# Reading an Antibody Interface on an SDR Family Oxidoreductase

The target is an SDR family NAD(P)-dependent oxidoreductase from Bacteroidota, and the binder is an antibody Fv.

Target sequence: MKNVLVTGANKGIGFEVAKQLAELGYFVFLGCRDLKKGLEAVDSLKELDILNVEALKIDVSDLASVREAASVLTSKIEVLDVLINAGSLESR

Starting Fv, heavy chain (H:) and light chain (L:), each numbered sequentially from its first residue: VH: EVQLVESGGGLVQPGGSLRLSCSASGFTFSNHSMHWVRQVPGKGLVWISFTSHLGDNTAYADSVRGRFIISRDNAKNTLYLEMNNLRGEDTAVYYCARLAGSFNDWGQGTLVTVSS VL: DIQLTQSPDSLAVSLGERATINCKSSQSLLYIFSSYSVLNWYQQRPGQPPRLLIHWASFRASGVPDRFSGSGFGTDFTLTITSLQAEDVAIYYCQQGLNNVATFGQGTKLEIK

Every structure and every outcome described here is computed, not measured, so statements about binding are predictions rather than laboratory findings.

## CDR-H1, CDR-H2 and CDR-L1

The first candidate carries H:p.Asn31Val + L:p.Ile32Leu. In the starting design, which serves as the first reference, H:Asn31 in CDR-H1 rests against target Leu48, near the end of a helix. L:Ile32 in CDR-L1 sits against target Phe27. Both replacements are hydrophobic, and the second is a close relative of the original.

The candidate ranks far lower, and the reference stays as it is. The model does not place either new side chain reliably, so there are no contacts from which to draw a reason. Nor can the drop be assigned to one substitution.

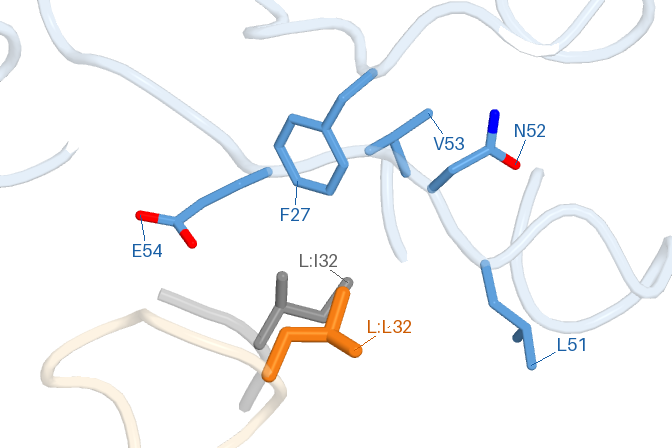
L:p.Ile32Leu laid onto the earlier design's pose, with the old side chain in gray, the new one in orange and target Phe27, Leu51, Asn52, Val53 and Glu54 in blue. Only one of the repeated predictions is pictured each time, with dashes for its possible hydrogen bonds; the text goes by what most predictions agree on, which may be fewer bonds.

Next comes a single substitution in CDR-H2, H:p.His53Gln. H:His53 also lies against target Leu48. Glutamine is still polar but has no ring.

This candidate is predicted to bind far worse, and the reference is kept. The position of the glutamine is again uncertain. Losing the flat aromatic surface beside a leucine is a plausible cause, though the model cannot confirm it.

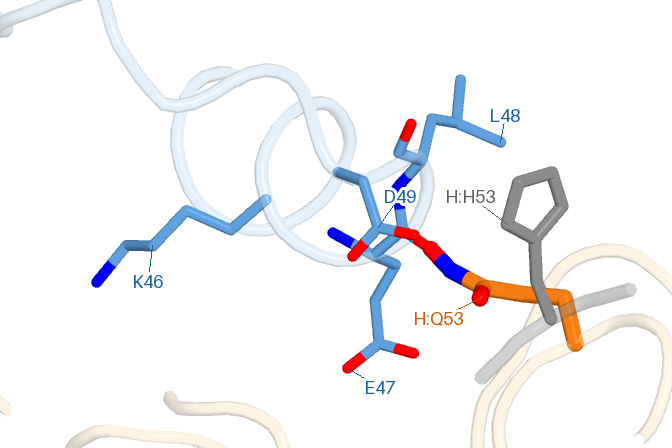
H:p.His53Gln near target Lys46, Glu47, Leu48 and Asp49.

The third candidate combines H:p.Asn57Arg + L:p.Ile32Gly. H:Asn57, in CDR-H2, has no lasting contact with the target. L:Ile32 is the same residue that rests against target Phe27, and glycine removes its side chain entirely.

It ranks higher, and becomes the new reference with both substitutions. H:Arg57 forms a salt bridge with target Asp49, while L:Gly32 only grazes target Phe27 and Glu54. The new pairing of opposite charges probably helps, but the two substitutions arrive together and their shares cannot be separated.

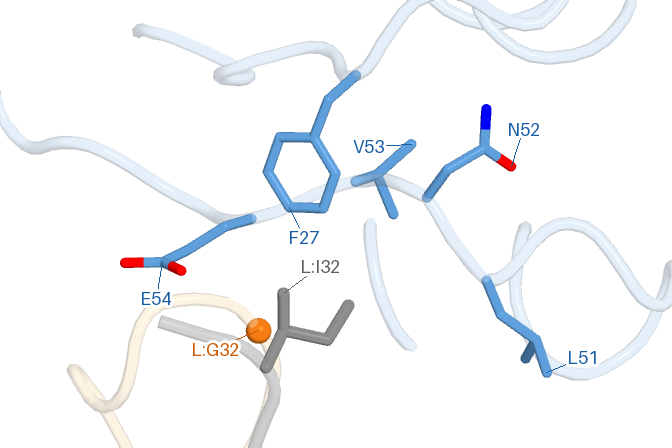
L:p.Ile32Gly near target Phe27, Leu51, Asn52, Val53 and Glu54.

## CDR-H3 beside Asp43 and Glu47

H:p.Asn31Phe + H:p.Ala100Asn returns to the residue beside target Leu48 and adds a change in CDR-H3. There, the small H:Ala100 lies against target Glu47.

The candidate ranks far lower, so the reference is unchanged. On paper, the contacts look richer: H:Phe31 still reaches Leu48, and H:Asn100 gains hydrogen bonds to the Glu47 side chain and the Asp43 backbone while staying against Glu47. The contacts do not explain the result, a reminder that more hydrogen bonds need not mean a better prediction.

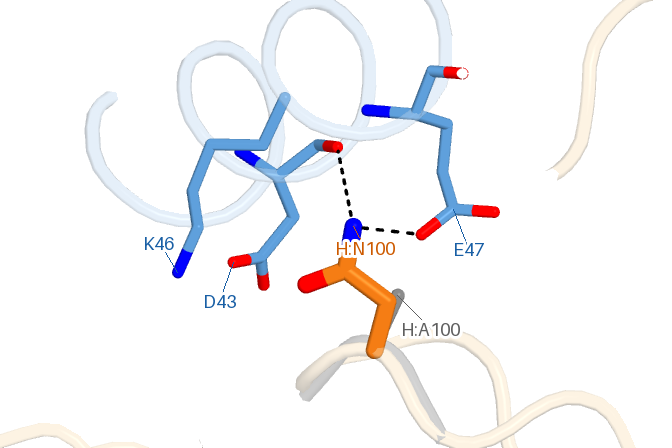
H:p.Ala100Asn near target Asp43, Lys46 and Glu47.

One position along, H:p.Gly101Arg is tried alone. H:Gly101 makes only slight contact with target Asp43, so arginine brings both bulk and positive charge to a spot that had neither.

The prediction is worse, and the reference stands. H:Arg101 now rests against Asp43 and Lys46, but its charge sits close to the like charge of Lys46, a likely penalty. Elsewhere, H:His32 loses its hydrogen bond to Glu47, and L:Tyr31 loses its contact with Lys46 and its hydrogen bond to the Leu51 backbone. L:Ser34 gains a backbone hydrogen bond to Glu54.

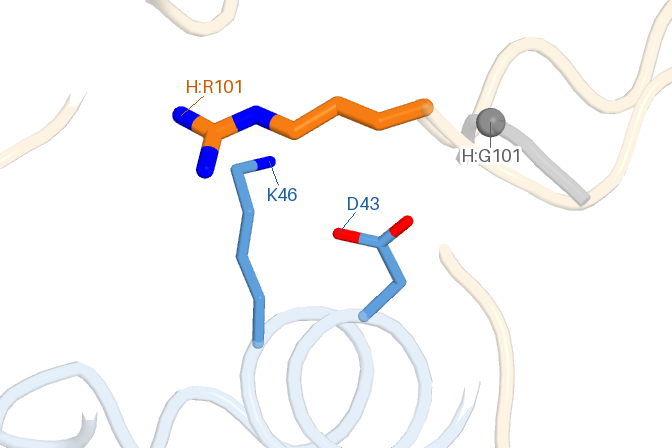
H:p.Gly101Arg near target Asp43 and Lys46.

H:p.Ala100Lys + H:p.Gly101Tyr enlarges both neighbors at once. The old residues are the same small pair: alanine against target Glu47, glycine just brushing Asp43.

This candidate falls far below the reference, which is retained. Neither new side chain is placed with confidence. Lysine could in principle suit the acidic Glu47, so charge alone does not account for the result; the added size at two adjacent small positions may be harder to accommodate.

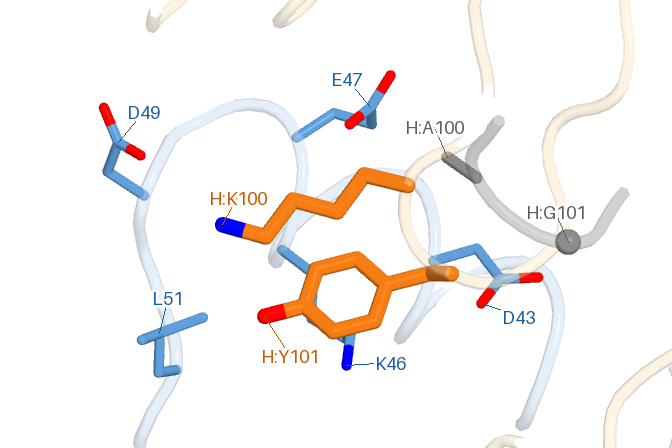
H:p.Gly101Tyr and H:p.Ala100Lys laid onto the earlier design's pose, near target Asp43, Lys46, Glu47, Asp49 and Leu51.

## CDR-L1 and the approach to Asp49

In CDR-L1, L:p.Tyr36Ala trims a large aromatic residue to a methyl group. L:Tyr36 rests against target Leu35, Leu39 and Ala55, a greasy patch where an aromatic ring seems at home.

The candidate ranks about level with the reference, which does not change. L:Ala36 keeps only the Leu39 contact, while L:Ser34 gains a backbone hydrogen bond to Glu54. That gain may offset some of the lost hydrophobic contact.

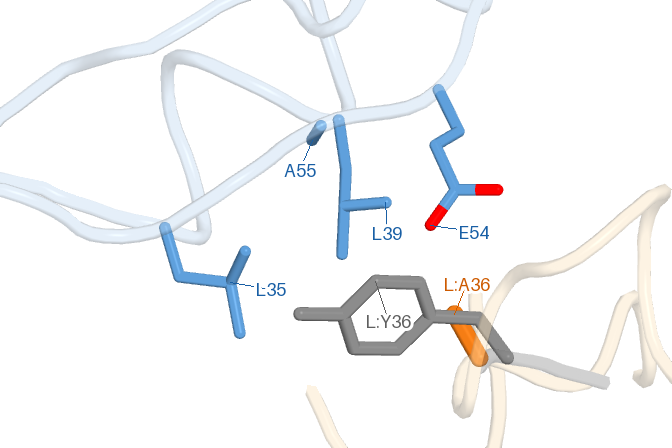
L:p.Tyr36Ala near target Leu35, Leu39, Glu54 and Ala55.

The following candidate is H:p.Ser52Lys + L:p.Ser35Asp. H:Ser52, in CDR-H2, hardly meets target Asp49. L:Ser35, in CDR-L1, hydrogen-bonds to target Glu54 and Lys76 and rests against Glu54.

It is predicted to bind better, and both substitutions pass into the reference. H:Lys52 forms a salt bridge with Asp49, a second positive partner for that acid alongside H:Arg57. L:Asp35 has no lasting target contact. H:His53 gains a hydrogen bond to the Glu47 backbone and L:His55 settles against Lys36, while H:Ser33 loses its side-chain hydrogen bond to Glu47. The lysine's charge is a reasonable explanation, but the pair was not tested separately.

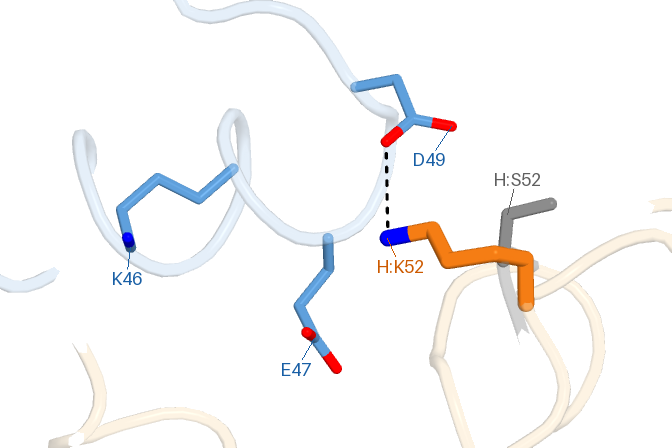
H:p.Ser52Lys near target Lys46, Glu47 and Asp49.

## The heavy-chain loops revisited

H:p.Ser102Leu + L:p.Ser34Thr changes one serine in each chain. H:Ser102, in CDR-H3, rests against target Glu40 and hydrogen-bonds to Asp43 through both its backbone and its side chain. L:Ser34 sits against target Glu54.

The candidate ranks far lower and is not carried forward. H:Leu102 keeps the Glu40 contact but loses both bonds to Asp43; L:Thr34 still meets Glu54. Hydrogen bonds from H:His32 to Glu47 and from L:Tyr31 to the Leu51 backbone also disappear. A greasy side chain between two acids is probably a poor match, though the threonine's share is unknown.

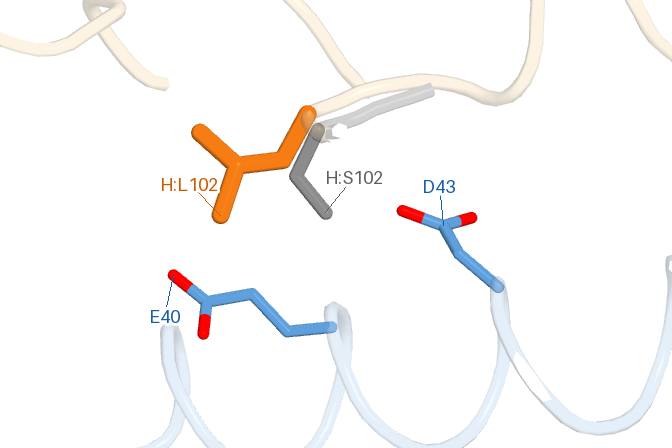
H:p.Ser102Leu near target Glu40 and Asp43.

H:p.Lys52Arg + L:p.Ser62Thr keeps the positive charge facing target Asp49 and makes a small change in CDR-L2, where L:Ser62 only skims target Lys36.

It ranks lower, leaving the reference in place. H:Arg52 retains the salt bridge and also rests against Asp49, and L:Thr62 behaves much like the serine. L:His55 loses its contact with Lys36, but the contacts offer no clear reason for the drop.

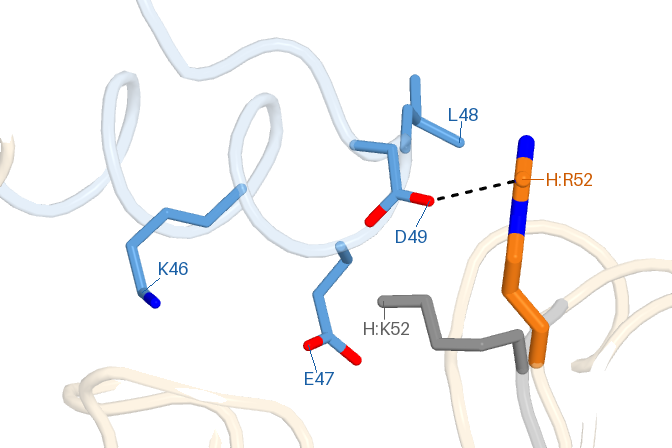
H:p.Lys52Arg near target Lys46, Glu47, Leu48 and Asp49.

H:p.His32Tyr is a single exchange of one aromatic residue for another in CDR-H1. H:His32 hydrogen-bonds to target Glu47.

The outcome is roughly a tie, and the reference stays. H:Tyr32 rests against Glu47 instead of hydrogen-bonding to it, and H:Phe103 loses its contact with Ser44. One kind of contact with Glu47 seems to stand in for the other.

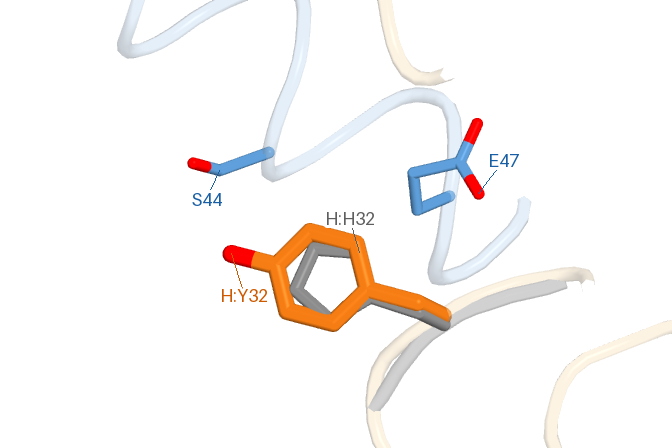
H:p.His32Tyr near target Ser44 and Glu47.

H:p.Lys52Thr + H:p.Phe103Tyr removes the charge opposite target Asp49 and adds a hydroxyl to an aromatic residue in CDR-H3. H:Phe103 rests against target Asp43 and Ser44.

The candidate is predicted to bind worse, so neither substitution is kept. H:Thr52 merely grazes Asp49, whereas H:Tyr103 holds the same contacts as phenylalanine. H:His53 also loses its hydrogen bond to the Glu47 backbone. The lost salt bridge is the likelier cause, but the pairing leaves that unproven.

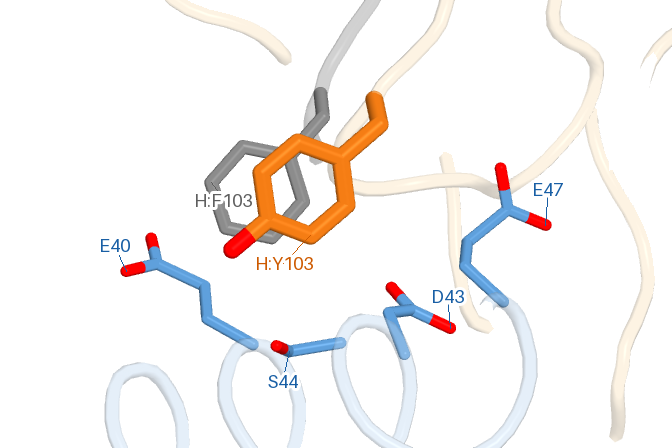
H:p.Phe103Tyr near target Glu40, Asp43, Ser44 and Glu47.

## The light-chain edge and Phe103

L:p.Val101Ser lies in CDR-L3, where L:Val101 has no lasting contact with the target.

The predicted ranking is essentially unchanged, as is the reference. Serine makes no lasting contact either, which fits the flat result.

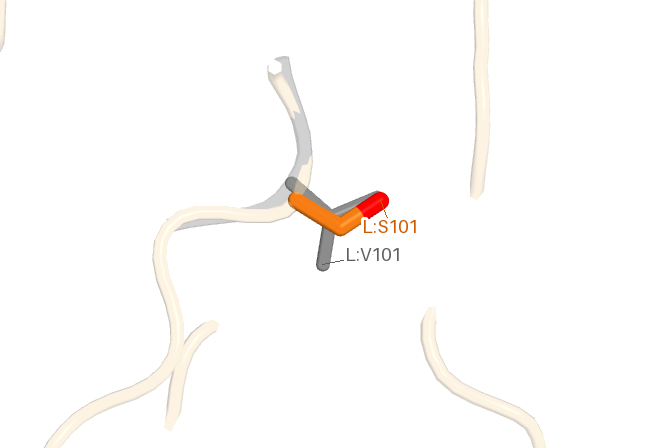
L:p.Val101Ser, with no target residue close enough to be drawn.

L:p.His55Phe replaces a histidine at the framework edge of CDR-L2. L:His55 rests against target Lys36.

This candidate ranks higher and becomes the reference. L:Phe55 keeps Lys36 and extends to Glu40; its larger, less polar ring may give broader contact. H:Lys52 gains a hydrogen bond to the Lys46 backbone. Meanwhile H:Ser102 loses both hydrogen bonds to Asp43, so those bonds are evidently not essential to a good prediction.

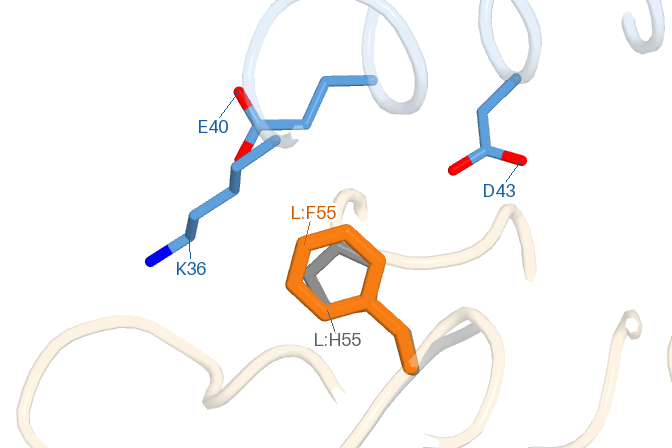
L:p.His55Phe near target Lys36, Glu40 and Asp43.

H:p.Arg57Lys + H:p.Phe103Asp swaps one positive residue for another and puts an acid in place of an aromatic. H:Arg57 holds its salt bridge with target Asp49; H:Phe103 rests against target Glu40, Asp43 and Ser44.

The candidate comes out about even, and the reference is unchanged. H:Lys57 preserves the salt bridge, while H:Asp103 has no lasting contact, perhaps because its charge matches that of Glu40 and Asp43. Why losing the phenylalanine costs so little is not clear from the contacts.

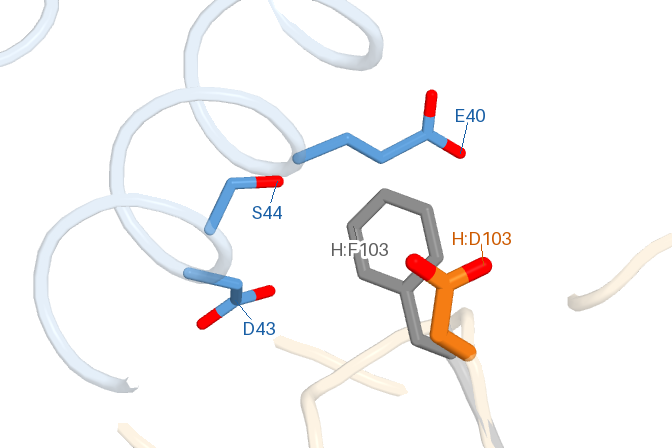
H:p.Phe103Asp near target Glu40, Asp43 and Ser44.

## The finished Fv

The overall best is the candidate that introduced L:Phe55. It carries H:Arg57, L:Gly32, H:Lys52, L:Asp35 and L:Phe55, and ranks far higher than the starting design.

Final Fv: VH: EVQLVESGGGLVQPGGSLRLSCSASGFTFSNHSMHWVRQVPGKGLVWISFTKHLGDRTAYADSVRGRFIISRDNAKNTLYLEMNNLRGEDTAVYYCARLAGSFNDWGQGTLVTVSS VL: DIQLTQSPDSLAVSLGERATINCKSSQSLLYGFSDYSVLNWYQQRPGQPPRLLIFWASFRASGVPDRFSGSGFGTDFTLTITSLQAEDVAIYYCQQGLNNVATFGQGTKLEIK

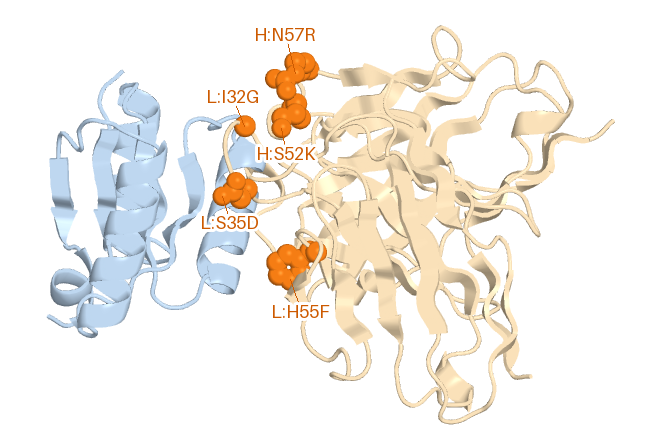
The whole final complex, with the target in pale blue, the binder in pale orange and the side chains that differ from the start as orange spheres.

## What this target wants from a binder

The predictions favor positive side chains in CDR-H2 facing target Asp49. Lysine at H:52 and arginine at H:57 fill that role, and lysine at H:57 appears tolerated. Charge is not the whole story, since the candidate with arginine at H:52 ranks lower despite keeping its salt bridge.

Beside target Leu48, histidine at H:53 is the best supported choice, because glutamine fails there on its own. Asparagine at H:31 also looks worth keeping, although both of its hydrophobic replacements were tested in company. Near Glu47, H:32 accepts histidine or tyrosine.

CDR-H3 appears to favor small residues at H:100 and H:101. Arginine at H:101, close to Lys46, is best avoided; the evidence against larger residues at H:100 comes only from paired substitutions. Serine is the safer choice at H:102, while the need for phenylalanine at H:103 remains unproven.

On the light chain, the clearest gain is an aromatic, nonpolar residue at L:55, over Lys36 and Glu40. L:Trp56 and L:Phe59 cover the neighboring Leu35 and Leu39 patch in the final model but were never varied, and L:Tyr36 seems dispensable. Glycine at L:32 is compatible with a better ranking, though its own effect is unresolved.